Substitutions in a minibinder against a DUF1257 domain-containing protein

The surface covered by the binder consisted mainly of a long helix, the loop after it and the C-terminal strand of the target, a DUF1257 domain-containing protein from Pseudanabaenaceae. The 67-residue minibinder paired its second strand with that target strand and laid its two helices against the target's helix and loop. All structures and effects described here were computed, and none was confirmed by experiment.

Target sequence: MSHFSTLRTKITDAEVLKSSLRDLGITVNTEADVRGYNSQRIRADIVATLEGDYDLGWSRNADGSFDLIADLWGVAKKHNQTELINSINQKYAVNKALTEVKRPGLSNANVKLVLQ

Starting binder sequence: MELKLEIKMLKGIFKFDVTKEDLKIILKRIEKIIGINDEDSEESKGSFEEYSKKMIKSIKEFLKKNQ

Backbone model:
């Protein structure tokens, strides 16, 4: 029995997702295998390669959104998987918002993110 | 007329120095990112949605105050 979970996300921008993972210091591979329980593997479009034997993956659906695919029990052995996934989603949201507010079509907009 | 809005999110502060018209465009862009208009079919617990909603709420409240 596979321990892989599939969770639907609202992520739609592959480049922002990849840059967000890199911002967090996470190794990114594309079109790679997600490691799971008992050396099981599943293909994903984007893979976050984690310390330990388990990874996180994302695969795009027909509607353009990504599903998160992972053996979350396995990931939890070496990571706080809830905090890790939350950090990734938070970084994505911030980076996606910045990308969108900086798109052309604004007459006079200055938007900055000031880190604390 | 330019407006200044600050929204604290995550590990930083978004600082907007924008016209009211541009801020309305920015709001629509952010709402489109998360599909606010919105099926509500399955409530995603993804924190991406949660943080984007906080930004949307802050912008809407600011626009209401600056009518």
């Amino acid at each position: 029995m596979s321990h892989f979970s599939t969770l639907r996300t609202k992520i739609t921008d592959a480049e922002v997702l990849k840059s967000s993972l890199r911002d967090l210091g996470i190794t990114v591979n594309t079109e790679a295998d997600v490691r799971g329980y008992n050396s099981q593997r599943i293909r994903a479009d984007i893979v976050a390669t984690l310390e330990g034997d388990y990874d996180l993956g994302w695969s795009r659906n027909a509607d353009g959104s990504f599903d998160l695919i992972a053996d979350l029990w396995g990931v939890a052995k070496k990571h706080n998987q809830t905090e890790l996934i939350n950090s990734i989603n938070q970084k994505y949201a911030v980076n996606k918002a910045l990308t969108e507010v900086k798109r052309p079509g604004l007459s006079n907009a200055n938007v900055k993110l000031v880190l604390q | 007329m330019e407006l200044k809005l600050e929204i604290k999110m995550l590990k930083g502060i978004f600082k907007f120095d924008v016209t009211k018209e541009d801020l309305k465009i920015i709001l629509k862009r952010i709402e489109k990112i998360i599909g606010i208009n919105d099926e509500d079919s399955e409530e995603s617990k993804g924190s991406f949605e949660e943080y984007s909603k906080k930004m949307i709420k802050s912008i809407k409240e600011f626009l209401k105050k600056n009518q």

Each mutant was made from, and compared with, the parent sequence, meaning the best design at that point. All substitutions were in the binder, and target residues are identified as such.

F14->Y + F16->A gave a poorer predicted binder, with no reliable placement on the target. In the second strand, F14 had packed against target V94, L98 and L113, and F16 against target V111. Adding a hydroxyl to one ring and removing the other probably suited this hydrophobic patch badly.

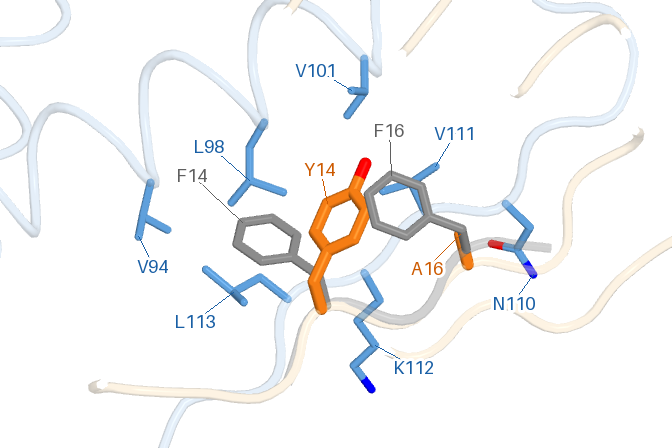
F14->Y + F16->A near target V94, L98, V111 and L113, with old side chains in gray, new ones in orange and target residues in blue. Throughout, dashed lines are the polar contacts of just the one model drawn; only those that persist from model to model count as bonds in the text.

With D17->N + F48->K, computed binding went down, and the complex became uncertain. D17 had paired with target N110 through the backbone, which asparagine could also do. The likelier cause was the charge placed in the second helix, where F48 had rested against target K10, N89, Y92 and A93.

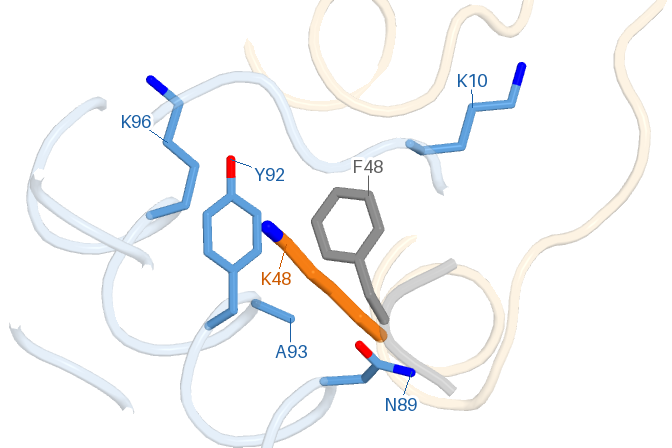
F48->K, overlaid on the parent's pose, with target K10, N89, Y92 and A93.

I13->S + V18->Q was computed to be unfavorable and left the binding mode unresolved. I13 had shared a backbone hydrogen bond with target V114 and touched target Q116, while V18 lay against target A109. Polar side chains may have weakened the packing toward both ends of the strand.

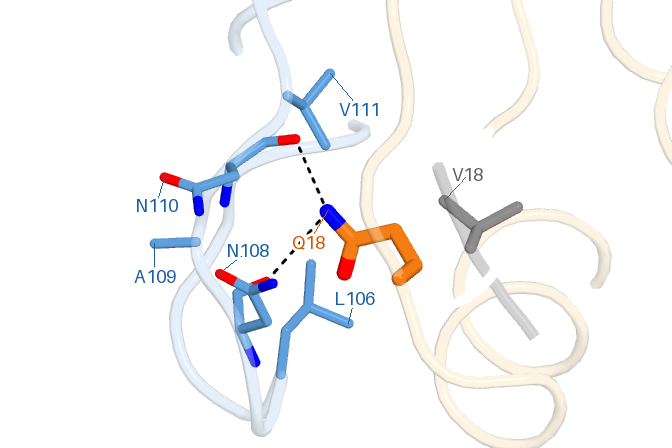
V18->Q beside target L106, A109 and V111.

The modelled interface deteriorated with I13->Q + I30->Y, and no dependable pose emerged. Strand position 13 again lost its hydrophobic side chain. In the first helix, I30 had only grazed target V101, and there may have been too little room for tyrosine.

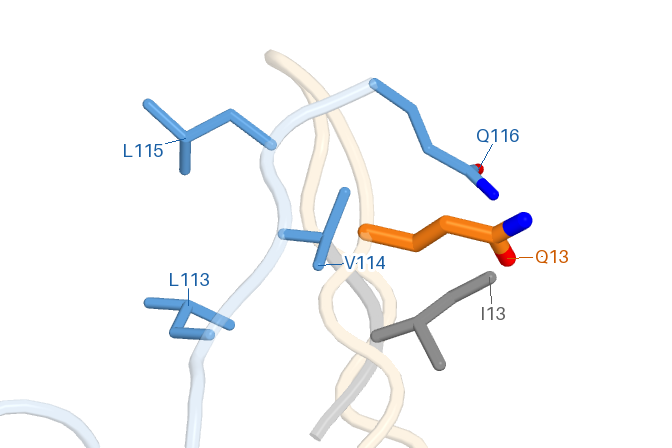
I13->Q, superimposed on the parent's pose, near target V114 and Q116.

R29->W + Y51->Q lowered computed binding, and the mutant could not be placed with confidence. From the first helix, R29 had hydrogen-bonded to the backbone of target E100, R103 and P104, an arrangement tryptophan cannot reproduce. In the second helix, Y51 had packed against and hydrogen-bonded to target Q90, so either change could have been responsible.

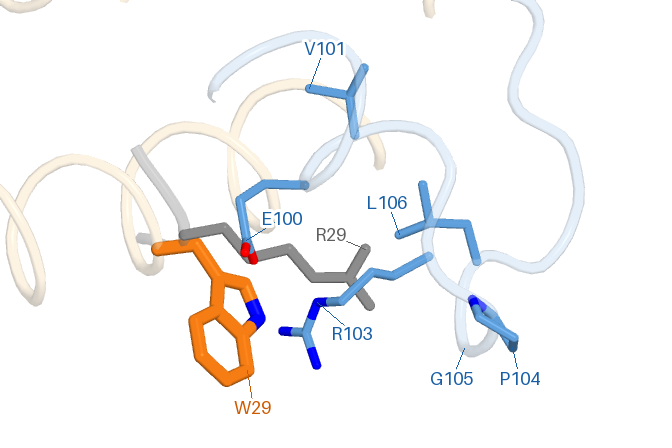
R29->W, overlaid on the parent's pose, with target E100, R103 and P104.

E2->K + I13->L yielded a better predicted binder and became the parent sequence. Near the N terminus, K2 kept the hydrogen bond to target N108 and added packing against it, plausibly through its longer aliphatic stem. L13 retained the backbone bond to target V114 but no longer touched target Q116. Neither substitution was tested alone.

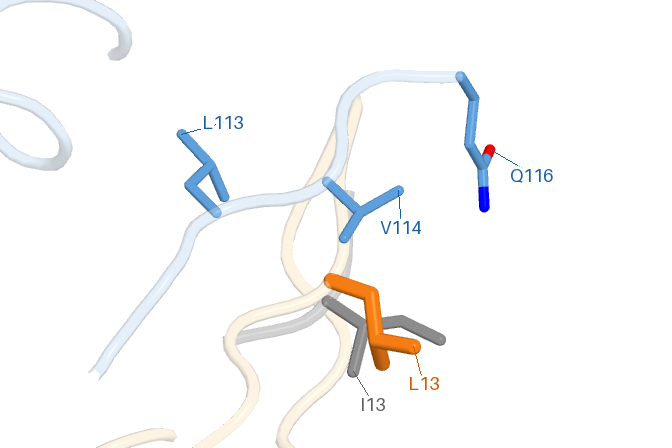
I13->L alongside target L113, V114 and Q116.

Computed binding went up with I33->V + S52->T, and both were carried forward. In the first helix, V33 met target K96 and E100 as isoleucine had, and in the second, T52 remained at the fringe of target A93. New contacts arose elsewhere, between M9 and target A93 and between I30 and target A97, suggesting a subtle repacking.

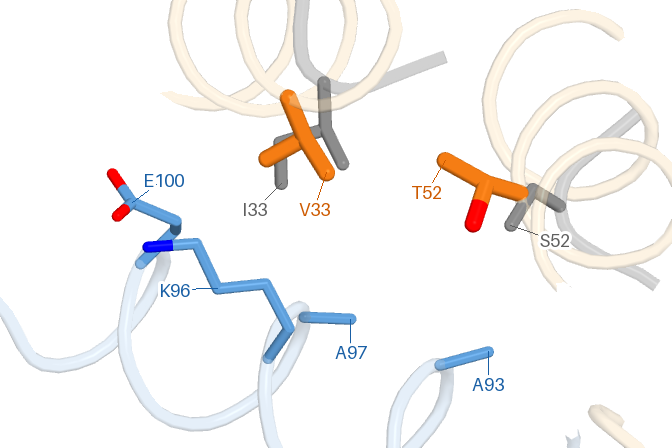
I33->V + S52->T with target A93, K96, A97 and E100.

F48->I + E49->D was computed to be strongly unfavorable. Position 48 still contacted target K10, I11, N89, Y92 and A93, and position 49 kept its salt bridge to target K10, so the local contacts did not explain the result. Farther away, M9 and L10 lost packing with target A93 and V94, respectively, and D22 lost a hydrogen bond to target S107.

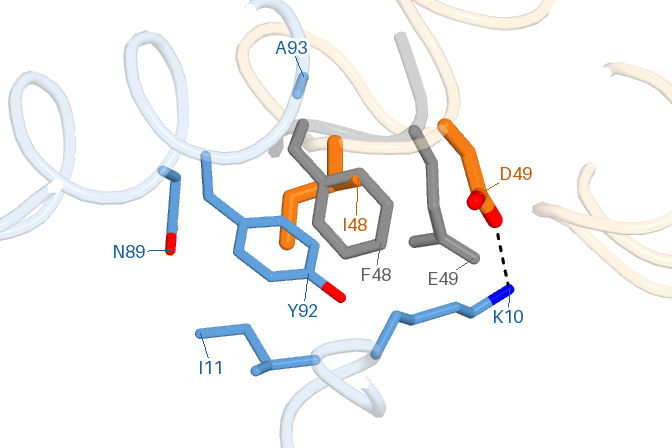
F48->I + E49->D facing target K10, I11, N89, Y92 and A93.

M9->G + I25->N made a far poorer predicted binder that lacked a credible pose. M9, in the first strand, had covered target A93, V94 and A97, and I25, in the first helix, had leaned on target L106. Both substitutions removed hydrophobic surface, and glycine may also have loosened the strand.

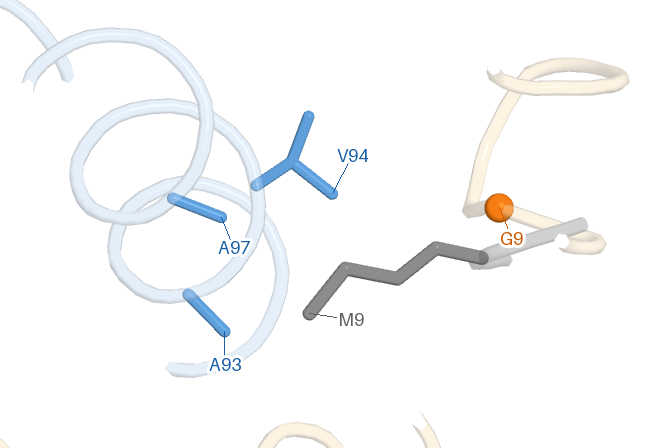
M9->G, laid over the parent's pose, near target A93, V94 and A97.

L10->T alone sent computed binding sharply down. This loop leucine had reached target Q90 and V94, whereas the shorter threonine reached only the former. The binder shifted, and K11 lost its backbone bond to target Q116, suggesting that leucine helped seat the loop leading into the paired strand.

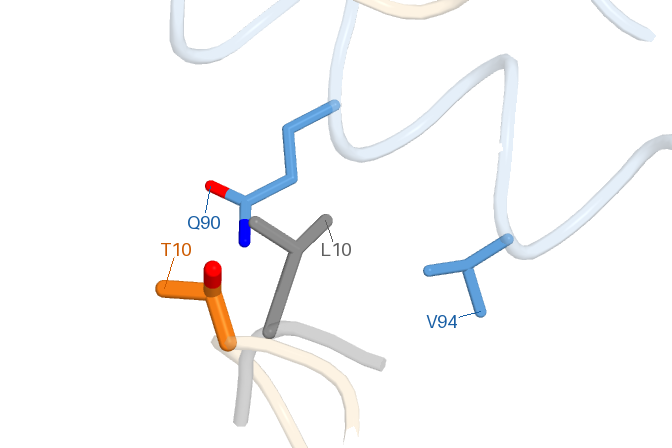
L10->T next to target Q90 and V94.

With L13->Y + K15->R, the modelled interface deteriorated. The backbone bonds to target V114 and K112 persisted, while packing against target V114 passed from position 15 to position 13. M9 and L10 both lost touch with target V94, which may have outweighed anything the tyrosine added.

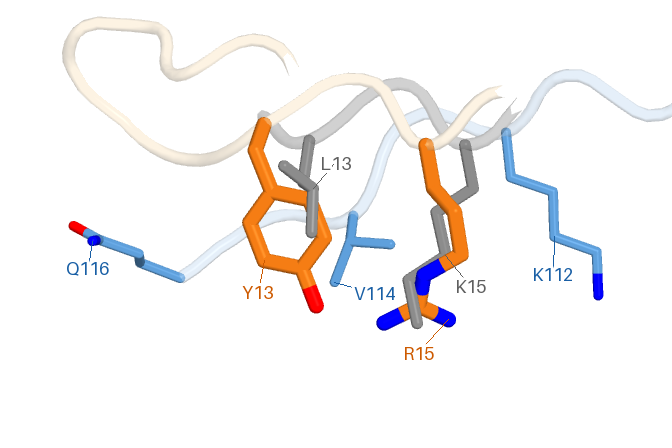
L13->Y + K15->R along target K112, V114 and Q116.

With V33->I + F48->L, the modelled interface improved, and this mutant became the parent sequence. The restored I33 still met target K96 and E100. L48 kept the contacts with target K10, I11, Y92 and A93 but released target N89, which now packed against Y51 and hydrogen-bonded to the backbone of G46. The smaller leucine may have let its neighbors approach, although its effect was not isolated.

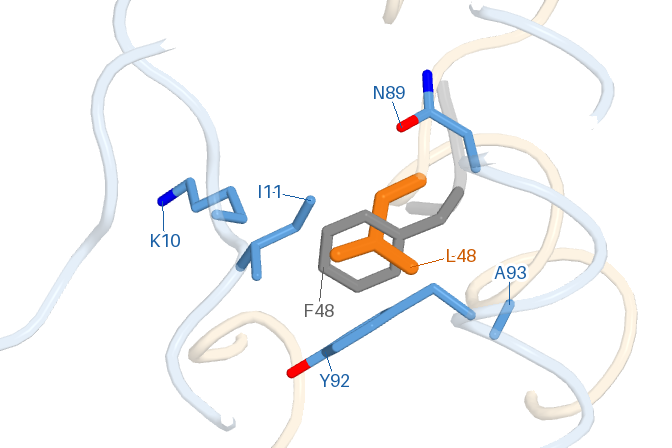
F48->L among target K10, I11, N89, Y92 and A93.

Computed binding fell steeply with L13->K + F16->M. K13 preserved the backbone bond to target V114, and M16 touched target V101 as well as V111, so the drop was not evident from the local contacts. Flexible side chains might have supported the strand less well, and the contacts of G46 and Y51 with target N89 disappeared.

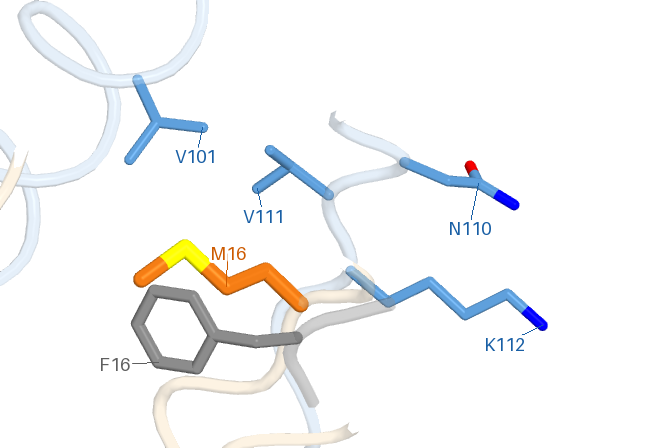
F16->M near target V101 and V111.

L48->S + E49->K was a much poorer predicted binder, with no well-defined position on the target. Serine presumably could not fill the site that leucine had occupied among target K10, I11, Y92 and A93. The lysine also put a positive charge where E49 had lain against target K10.

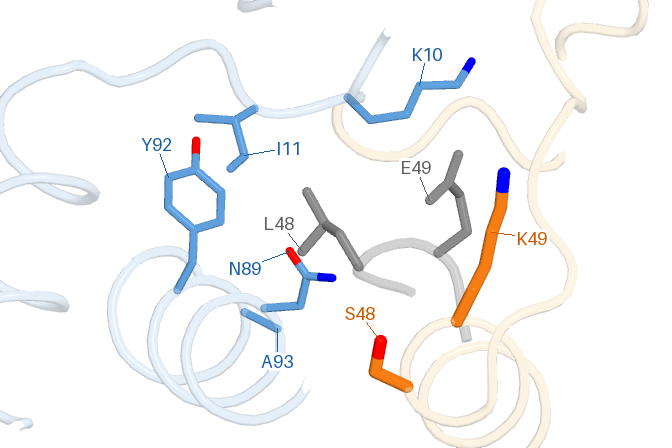
L48->S + E49->K, superimposed on the parent's pose, with target K10, I11 and Y92.

F14->I + I34->D was computed to be unfavorable. F14 had spanned target V94 and L98, but I14 reached only the valine, consistent with a preference for the larger ring. In the first helix, I34 had just brushed target K10, and D34 instead contacted target T12.

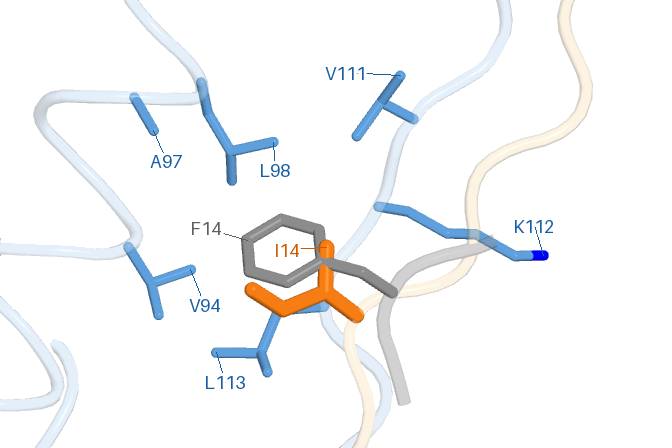
F14->I opposite target V94, L98 and L113.

The modelled interface deteriorated markedly with K15->Y + R29->K, and the binder moved. Y15 stayed paired with target K112 but lost packing against target V114. K29 touched only target E100, giving up arginine's hydrogen bonds to the backbone of target E100, R103 and P104. Positive charge alone therefore seemed unable to replace the branched guanidinium group, though Y15 may have contributed.

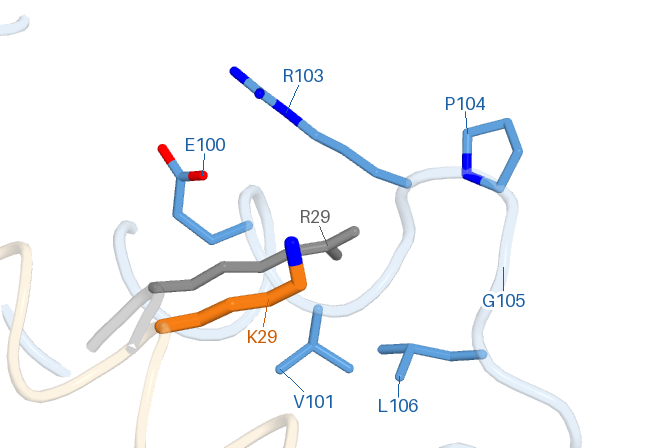
R29->K beside target E100, R103, P104 and L106.

R29->P by itself greatly reduced computed binding, and no convincing complex was obtained. Proline cannot donate the hydrogen bonds that arginine had made where the target helix turns into the loop, and it probably distorted the binder's first helix as well.

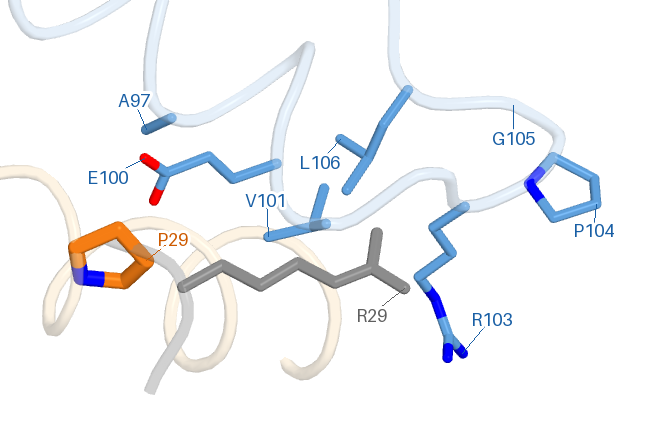
R29->P near target E100, R103, P104 and L106.

K15->D + E49->F was computed to be highly unfavorable. D15 held the backbone bond to target K112 but lost the packing against target K112 and V114, perhaps because aspartate is short and poorly suited to strands. F49 still touched target K10 but could not complement its charge. The pose changed, and L48 parted from target A93.

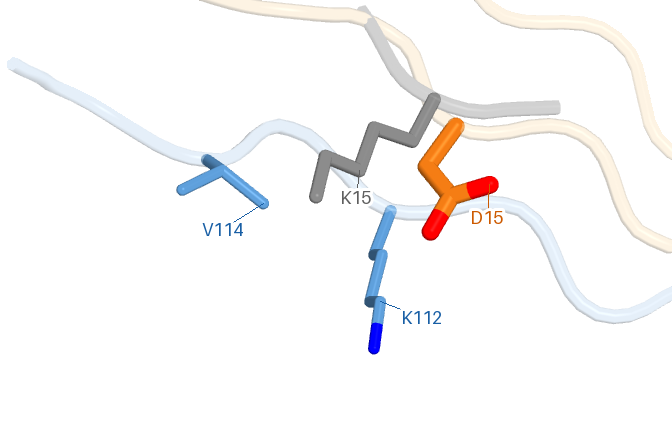
K15->D across from target K112 and V114.

G12->Y raised computed binding and was retained. Glycine, at the start of the second strand, had only skimmed target L113 through Q116. Tyrosine packed against target Q90 and V94 in the helix and target L113 and L115 in the strand, apparently filling open space between the two. Its neighbors K11 and L13 gained contacts with target L115 and Q116, respectively.

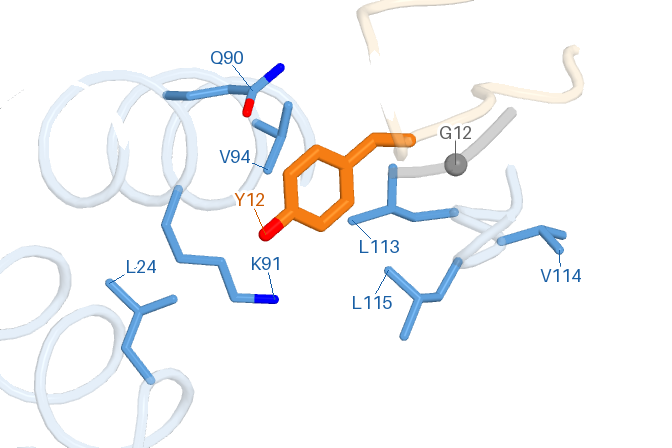
G12->Y among target Q90, V94, L113 and L115.

The best design overall carried E2->K + G12->Y + I13->L + F48->L + S52->T. It was a far better predicted binder than the starting design, and its interface was modelled with confidence.

Final binder sequence: MKLKLEIKMLKYLFKFDVTKEDLKIILKRIEKIIGINDEDSEESKGSLEEYTKKMIKSIKEFLKKNQ

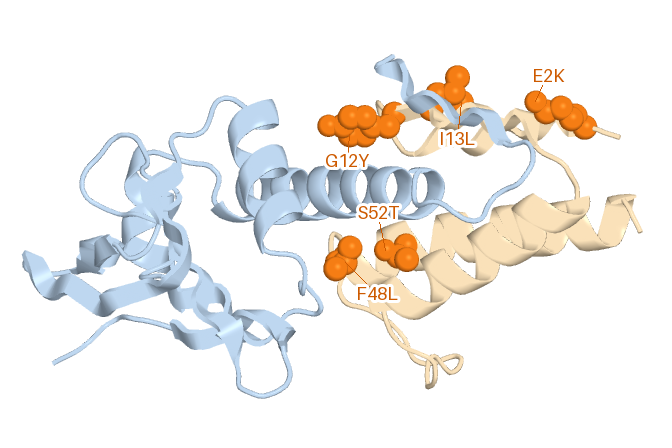
The final complex, with the target in pale blue, the binder in pale orange and side chains that differ from the start as orange spheres.

The predictions favored a binder that paired its backbone at positions 11, 13, 15 and 17 with target Q116, V114, K112 and N110 and covered the adjacent hydrophobic surface. Single substitutions gave the clearest support for tyrosine at 12, bridging the target's helix and strand, and for leucine over threonine at 10. Every replacement of R29 fared worse, suggesting a need for its hydrogen bonds to the target backbone at the start of the loop, which D22 also engaged farther along.

Paired substitutions pointed, less directly, to phenylalanine at 14 and 16, aliphatic side chains at 13, 18 and 25, methionine at 9, lysine at 2 and 15, and leucine at 48 with glutamate at 49 beside target K10. The predictions argued against shrinking the hydrophobic anchors to small or polar residues, placing lysine next to target K10 and putting proline in the first helix.